User: The target is a phage tail assembly chaperone from Burkholderiales.

Target sequence: MFNLTPSETFKETVKIQVKTESGSWREESFTAIFQRSDEERRQELHNKPFAEVVEEFLVGWEMKDLQRMPVEFTPDNKAAFMRLPAAVRETAITYLRTNAGAKEKN

Starting nanobody, numbered sequentially along the chain: EVQLVESGGGLVQPGRSLTLSCAASGFTFIIYTMGWYRQAPGKQRELVAAINSGGTSYADSVKGRFTISRDNAKNSIYLQMNSLRPEDTALYYCAAQLILVYYKYWGQGTQVTVSS

Backbone model:
Amino acid sequence: MFNLTPSETFKETVKIQVKTESGSWREESFTAIFQRSDEERRQELHNKPFAEVVEEFLVGWEMKDLQRMPVEFTPDNKAAFMRLPAAVRETAITYLRTNAGAKEKN
Amino acid sequence: EVQLVESGGGLVQPGRSLTLSCAASGFTFIIYTMGWYRQAPGKQRELVAAINSGGTSYADSVKGRFTISRDNAKNSIYLQMNSLRPEDTALYYCAAQLILVYYKYWGQGTQVTVSS
């Protein structure tokens, strides 16, 4: 059974490579809360900038900052997130990969 | 231009109190994790306390004695330091860090010296 309305949400882990102060890379992750889209919309999204995908379909998160304190999902915090190219790219890629159908993924 | 300006440092006797202030400008204050760090001569800079919209955290060595707070209207954070000890002597820095970005903006530092 697939949803024909965009109001349904689902959760996915997003993993992002972040460069440390020493120049090494670490994997950070958070749980994204995404709004579903139907197959017709999903096909359109493959031609859109990643920022447009994340702006429309990332509707919540369970996230901690690098000091391990919770980060609330607010318009200001989302705007800050949107300024991070790697975060936006990995979030969009995760959405496009996992919003492929009615069945629960991974 | 991002600016962090610390103030309130000085020379105090052990057991006394001191309040540090950090005024921030040039960025959207509420989206940053703000923190106090300190560096004693010959030692690495260490986190003392941090604050974001969801809470605070403290180094074990200062829990119960130091309190971080913020005033969003003034774009400022504070460090209330009680029961000061000689080992708290250090240059104290204000720092600002975005989520998922290890790089920090730093202030110039304010010296705290605790001696009899």
């Amino acid at each position: 059974m697939f949803n024909l309305t965009p109001s349904e949400t689902f959760k996915e882990t997003v993993k992002i490579q972040v460069k440390t102060e020493s120049g090494s890379w670490r994997e950070e992750s958070f749980t994204a809360i995404f709004q579903r889209s139907d197959e017709e919309r999903r096909q359109e999204l493959h031609n859109k900038p990643f920022a447009e995908v994340v702006e429309e379909f990332l509707v919540g998160w369970e996230m901690k900052d690098l000091q391990r304190m919770p980060v609330e999902f607010t318009p200001d915090n989302k705007a800050a997130f949107m300024r991070l190219p790697a975060a936006v790219r990995e979030t969009a890629i995760t959405y496009l990969r996992t919003n492929a159908g009615a069945k629960e993924k991974n | 231009e991002v600016q962090l300006v610390e103030s309130g440092g000085g020379l105090v006797q052990p057991g006394r109190s001191l309040t540090l202030s950090c005024a921030a400008s040039g960025f959207t204050f509420i989206i940053y994790t703000m923190g106090w760090y300190r560096q004693a001569p010959g030692k690495q800079r260490e986190l003392v306390a941090a604050i974001n919209s969801g809470g605070t955290s403290y180094a074990d060595s200062v829990k119960g004695r130091f309190t971080i707070s913020r005033d969003n209207a003034k774009n400022s954070i504070y460090l209330q330091m009680n029961s000061l000890r000689p080992e708290d002597t250090a240059l104290y820095y204000c720092a600002a860090q975005l989520i998922l970005v290890y790089y920090k903006y730093w202030g110039q530092g304010t010296q705290v010296t605790v001696s009899s």

Model: All structures and binding outcomes here are computational predictions, and none has been measured.

User: What does Asn52→Asp + Tyr103→Phe do to the nanobody?

Model: Asn52 in CDR2 hydrogen-bonds to the target's Asp65 and Pro70 backbone and rests on its Met69, while Tyr103 in CDR3 grazes target Glu21. Predicted affinity decreases sharply, and no reliable complex emerges. Repulsion between Asp52 and target Asp65 is a plausible cause, though the two substitutions are not separated.

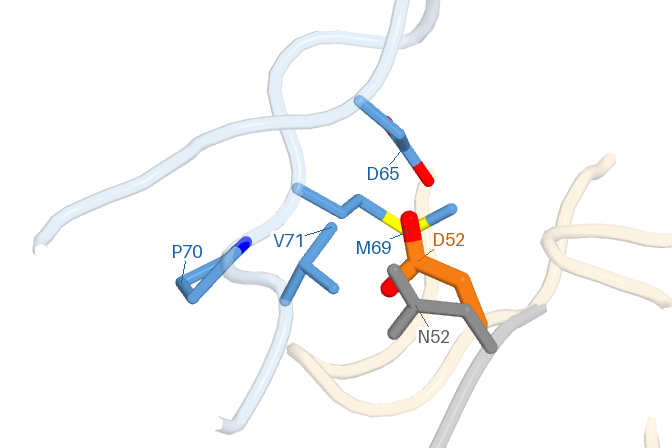
Asn52→Asp is laid onto the starting pose, with the old side chain gray, the new one orange, and target Asp65, Met69, Pro70 and Val71 blue. These views use one predicted model apiece and draw its polar contacts as dashes; the text follows the consensus of the predictions, so the two can differ.

User: What about Asn52→Ser + Gly54→Arg + Leu100→Arg?

Model: Asn52 makes those same bonds, Gly54 brushes target Pro70, and Leu100 in CDR3 lies against target Glu28, Phe81 and Leu84. This mutant ranks far below the start, with no dependable placement. Serine may be too short to keep the bonds, and Arg100 would bring charge to a largely nonpolar patch.

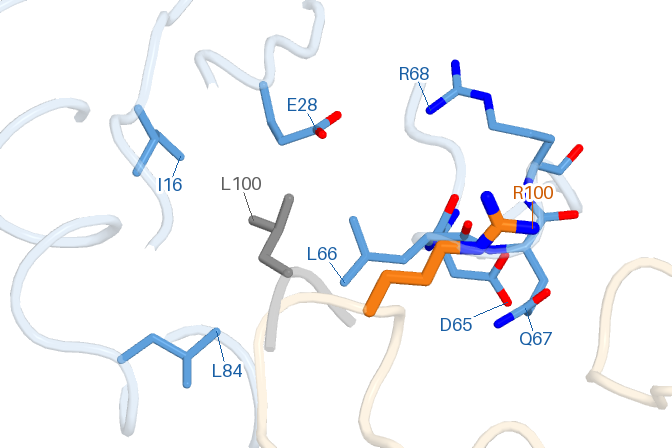
Leu100→Arg is laid onto the starting pose near target Ile16, Glu28, Leu66 and Leu84.

User: And Thr56→Arg + Leu100→Tyr + Tyr102→His?

Model: Thr56 in CDR2 skims target Met69, and Leu100 occupies that patch. Tyr102 in CDR3 contacts the target's Val18, Thr20 and Leu66 and hydrogen-bonds to its Glu28. The mutant is expected to be a much weaker binder. Its pose is uncertain, but disturbing two well-engaged CDR3 side chains is a likely cost.

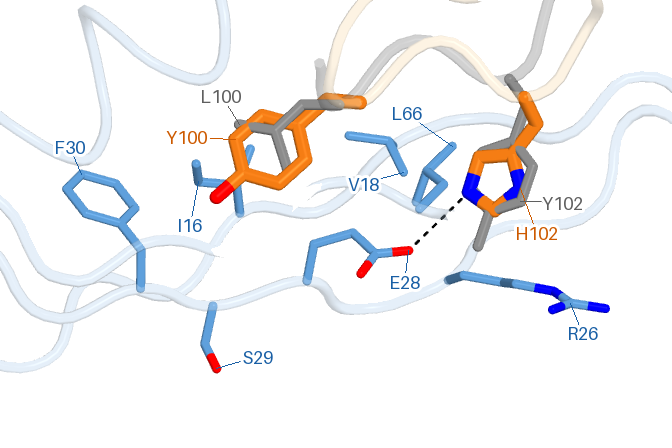
Leu100→Tyr + Tyr102→His appears with target Ile16, Val18, Glu28, Phe30 and Leu66.

User: How does Ser57→Pro + Ile99→Val fare?

Model: Ser57 in CDR2 only just reaches target Met69, while Ile99 in CDR3 sits against target Met63, Asp65 and Val71. The pair ranks far lower and gives no trustworthy pose. Proline may distort the CDR2 backbone, and valine's share of the loss is unknown.

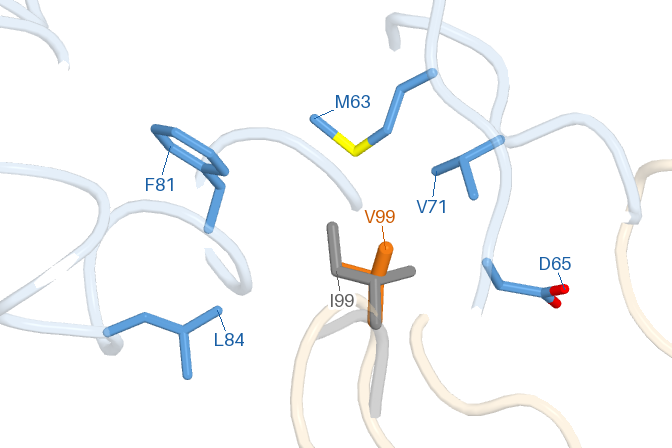
Ile99→Val is shown among target Met63, Asp65, Val71, Phe81 and Leu84.

User: What happens with Ile31→Leu + Ser53→His + Tyr102→Val?

Model: Ile31 in CDR1 touches target Asp76 and Ala80, Ser53 in CDR2 grazes target Glu72 and Asn77, and Tyr102 bonds to target Glu28. Predicted affinity decreases steeply, leaving no credible complex. Valine has neither tyrosine's reach nor its hydroxyl, which may account for part of the drop.

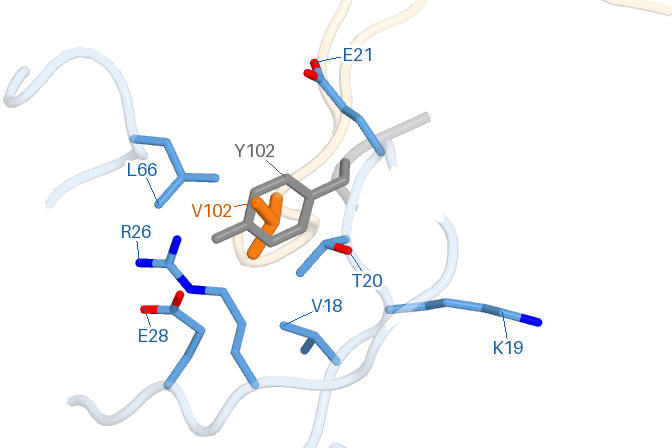
Tyr102→Val is drawn beside target Val18, Thr20, Glu28 and Leu66.

User: And Ile31→Val alone?

Model: Ile31 rests on the target helix at Asp76 and Ala80. With valine, predicted affinity increases greatly, and this mutant becomes the current lead. Val31 touches the same residues, so the contacts don't explain the gain. It may simply sit more comfortably against the helix.

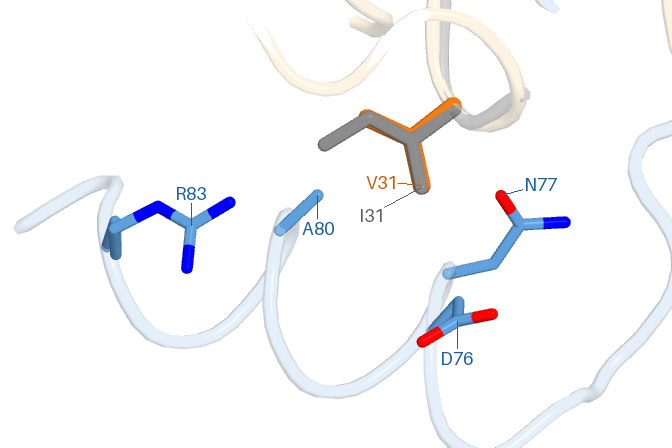
Ile31→Val faces target Asp76, Asn77, Ala80 and Arg83.

User: On that lead, what does Ile99→Lys + Tyr103→Trp do?

Model: Ile99 now contacts target Asp65, Val71 and Phe81, and Tyr103 still brushes target Glu21. The mutant ranks much lower. Lys99 meets target Trp61, Met63, Asp65 and Val71, while Trp103 only skims target Lys19 and Glu21. Placing lysine's charge in a mostly hydrophobic pocket without a salt bridge is probably costly.

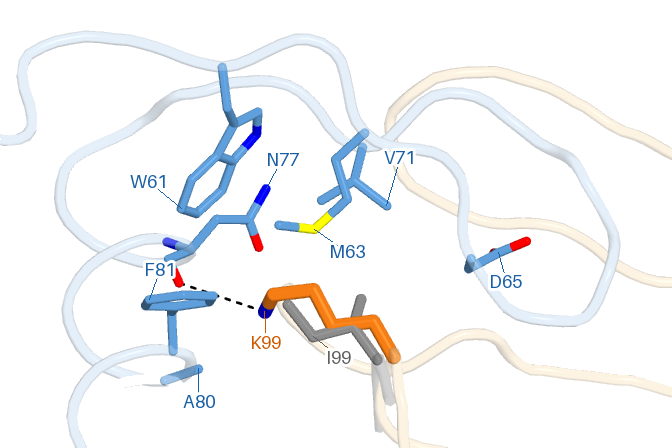
Ile99→Lys is shown with target Trp61, Met63, Asp65, Val71 and Phe81.

User: What about Lys104→Asp?

Model: Lys104 in CDR3 makes a backbone hydrogen bond to target Glu21 in the current lead, and a salt bridge with it in the start. A far weaker binder is expected, and its placement is unresolved. The likely reason is that aspartate sets a negative charge beside that glutamate.

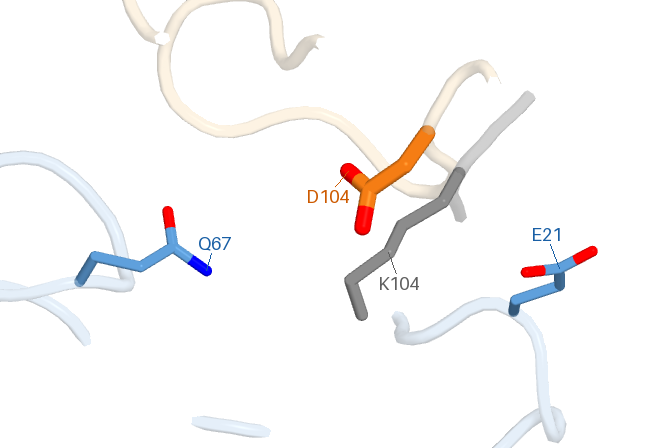
Lys104→Asp appears with target Glu21 and Gln67.

User: And Ile99→Leu?

Model: Ile99 lies on target Asp65, Val71 and Phe81. Predicted affinity is essentially unchanged, so the current lead stays. Leu99 touches target Val71, Ala80, Phe81 and Leu84 and forms a backbone-to-backbone hydrogen bond with target Leu66, but Leu100 loses target Phe81. The gains and losses may cancel.

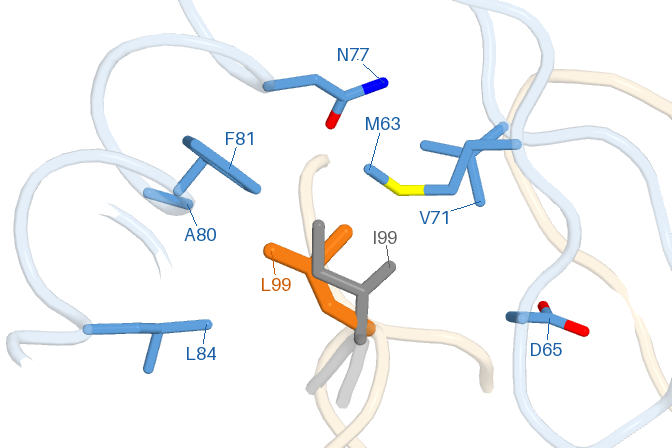
Ile99→Leu sits among target Val71, Ala80, Phe81 and Leu84.

User: How does Val31→Tyr + Leu98→Glu + Tyr103→Asn compare?

Model: Val31 contacts target Asp76 and Ala80. In CDR3, Leu98 lightly touches target Ala80 and Leu84, and Tyr103 grazes target Glu21. This mutant ranks lower. Tyr31 shifts to target Ala79, Ala80 and Arg83, Glu98 forms a salt bridge with that arginine, and Asn103 rests on target Glu21. However, the binder's Thr33 stops packing against target Asp65 and Gln67, and its Asn52 loses the bond to that aspartate. These losses may outweigh the new contacts.

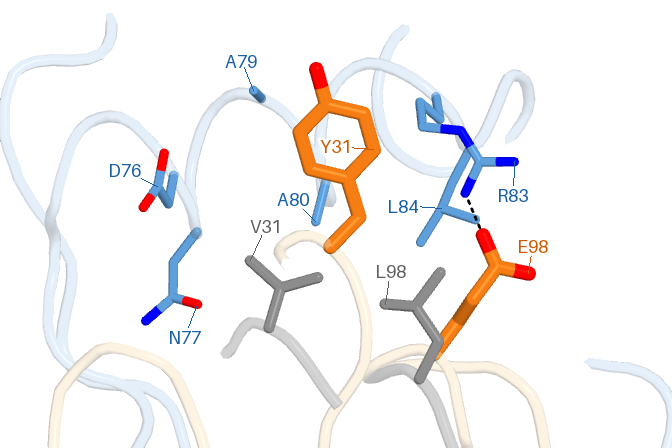
Val31→Tyr + Leu98→Glu is drawn with target Asp76, Ala79, Ala80, Arg83 and Leu84.

User: What about Val31→Ile + Asn52→Ser + Tyr102→Leu?

Model: Val31 sits on the target helix, and Asn52 bonds to target Asp65 and Pro70. Tyr102 lies against the target's Val18, Thr20, Arg26 and Leu66 and bonds to its Glu28. Predicted affinity decreases heavily, with no reliable pose. Ile31 alone already ranks far below valine, and the other substitutions probably sacrifice hydrogen bonds.

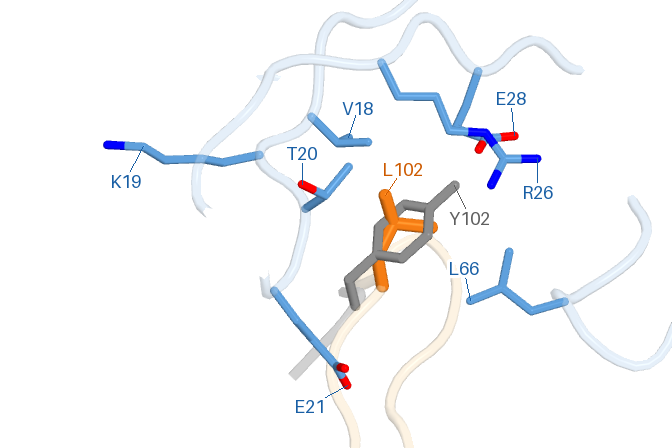
Tyr102→Leu is shown beside target Val18, Thr20, Arg26, Glu28 and Leu66.

User: And Leu100→Tyr + Tyr102→Gln + Tyr103→Phe?

Model: Leu100 touches target Glu28, Phe81 and Leu84, Tyr102 has the contacts just described, and Tyr103 skims target Glu21. The combination ranks far lower. Tyr100 spreads over target Ile16, Val18, Glu28, Phe30, Met63 and Phe81, but Gln102 reaches only target Lys19, and Phe103 has no stable partner. The broader packing at 100 apparently cannot make up for losing Tyr102.

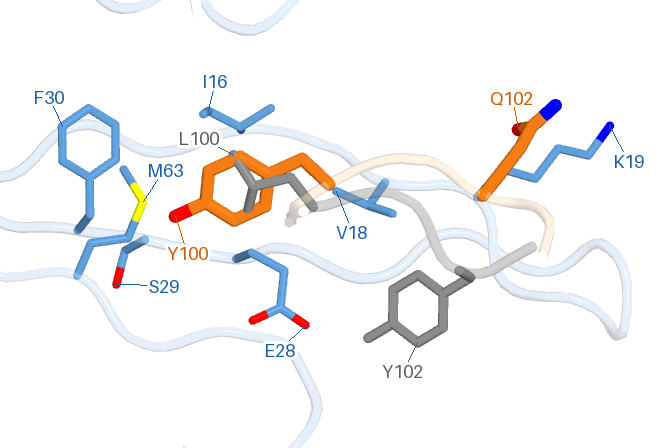
Leu100→Tyr + Tyr102→Gln appears with target Ile16, Val18, Lys19, Glu28, Phe30 and Met63.

User: What does Ser57→Asn + Ile99→Ala do?

Model: In the current lead, Ser57 rests on target Met69, and Ile99 on target Asp65, Val71 and Phe81. Predicted affinity increases, and both substitutions carry forward. Asn57 keeps its predecessor's contact and hydrogen-bonds to the backbone of target Gln67. Ala99 touches only target Asp65, while Leu100 gains target Met63. The new bond may more than offset the reduced packing at 99, though neither substitution is tested alone.

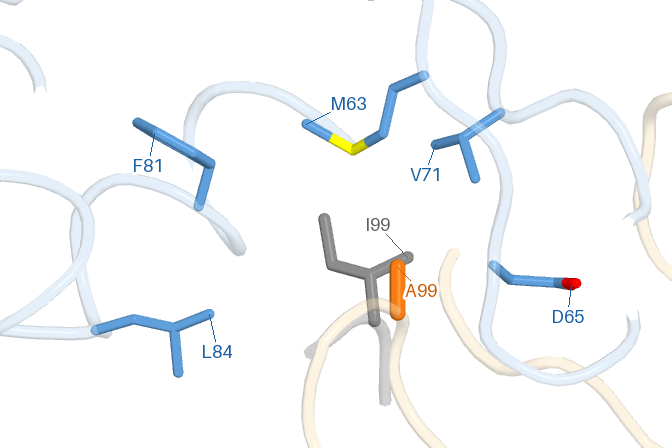
Ile99→Ala is drawn among target Met63, Asp65, Val71, Phe81 and Leu84.

User: How about Asn57→His?

Model: Asn57 bonds to the target's Gln67 backbone and touches its Met69. This mutant is expected to be a weaker binder than the current lead. His57 keeps the methionine contact but loses the hydrogen bond, which suggests that asparagine's amide contributes.

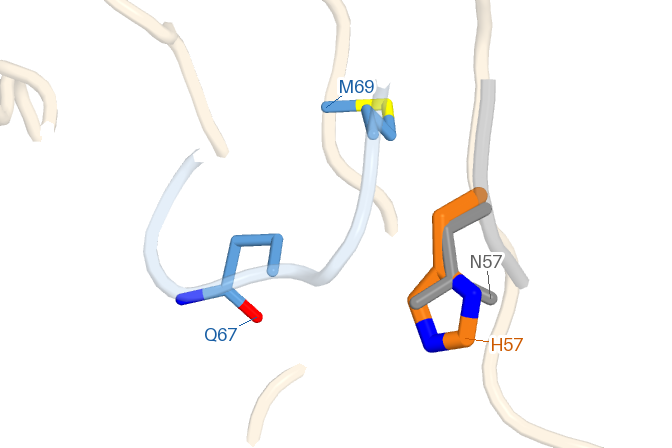
Asn57→His is shown with target Gln67 and Met69.

User: And Gln97→Phe + Lys104→Ala?

Model: Gln97 in CDR3 lies on target Leu66 and hydrogen-bonds to target Gln67, while Lys104 forms a salt bridge with target Glu21. Predicted affinity decreases sharply. Phe97 touches both of glutamine's partners without the bond, and Ala104 offers that glutamate only a backbone hydrogen bond. Leu100 gains target Phe30 and Tyr103 settles on target Glu21, but Asn57 loses its bond, and Tyr102 loses target Val18 and its bond to target Glu28. Removing these polar anchors seems to unsettle the wider interface.

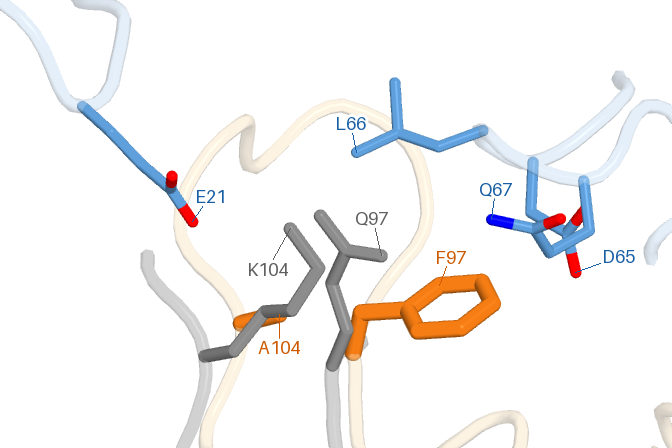
Gln97→Phe + Lys104→Ala appears with target Glu21, Asp65, Leu66 and Gln67.

User: What about Gly54→Ser + Thr56→Gln + Ala99→Phe?

Model: Gly54 grazes target Pro70, Thr56 brushes target Met69, and Ala99 contacts target Asp65. The mutant ranks far higher and becomes the current lead. Phe99 nestles among target Met63, Asp65, Val71, Asn77, Ala80 and Phe81. Ser54 rests on target Pro70 and hydrogen-bonds to its backbone, while Gln56 stays peripheral. Leu98 and Leu100 gain contact with target Leu84, and Asn57 loses target Met69. Filling the pocket and adding a hydrogen bond plausibly both help, but their shares cannot be separated.

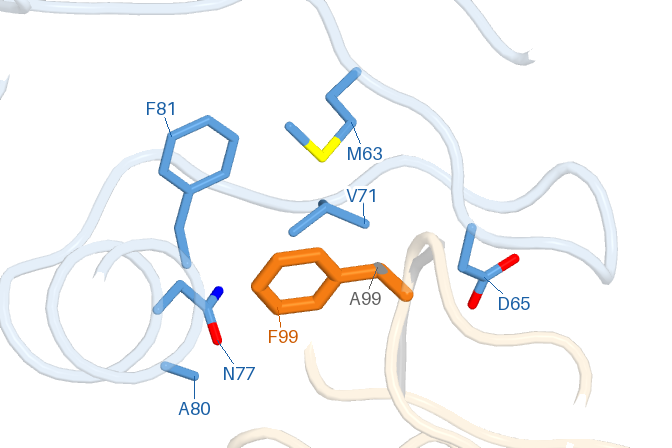
Ala99→Phe is shown among target Met63, Asp65, Val71, Asn77, Ala80 and Phe81.

User: Which design ranks highest overall?

Model: That last mutant does. It differs from the start by Ile31→Val + Gly54→Ser + Thr56→Gln + Ser57→Asn + Ile99→Phe, has a confidently modelled interface, and is expected to be a far stronger binder.

Its sequence: EVQLVESGGGLVQPGRSLTLSCAASGFTFIVYTMGWYRQAPGKQRELVAAINSSGQNYADSVKGRFTISRDNAKNSIYLQMNSLRPEDTALYYCAAQLFLVYYKYWGQGTQVTVSS

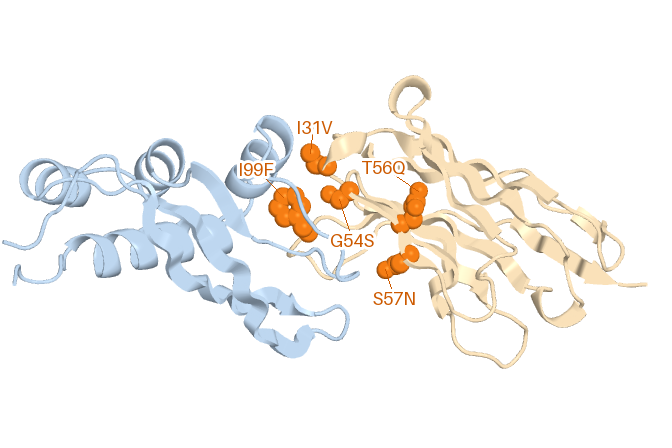
The whole final complex shows the target in pale blue and the binder in pale orange, with side chains that differ from the start as orange spheres.

User: So what does this target want from a binder?

Model: The predictions favor a hydrophobic CDR3 core flanked by polar anchors. Phe99 fills the pocket around target Met63, Val71 and Phe81, with Leu98, Leu100 and Val101 covering target Leu84. Size alone does not decide position 99, since leucine matches isoleucine and alanine appears in an improved mutant. Along the target strands and adjoining loop, the favored residues are Tyr102, whose ring packs while its hydroxyl can bond to target Glu28, and a positive Lys104 opposite target Glu21.

The target loop from Asp65 to Pro70 is best matched by neutral hydrogen-bonding side chains: the binder's Thr33, Tyr37, Asn52, Ser54, Asn57 and Gln97. Against the target helix, valine is strongly preferred to isoleucine at binder position 31.

Single substitutions in the binder also argue against Asp104 and His57. With less certainty, because they come in combinations, the predictions disfavor charges at 52, 99 or 100, proline at 57, and replacing Gln97 or Tyr102. Extra contacts tend not to pay when the existing hydrogen bonds are lost along the way.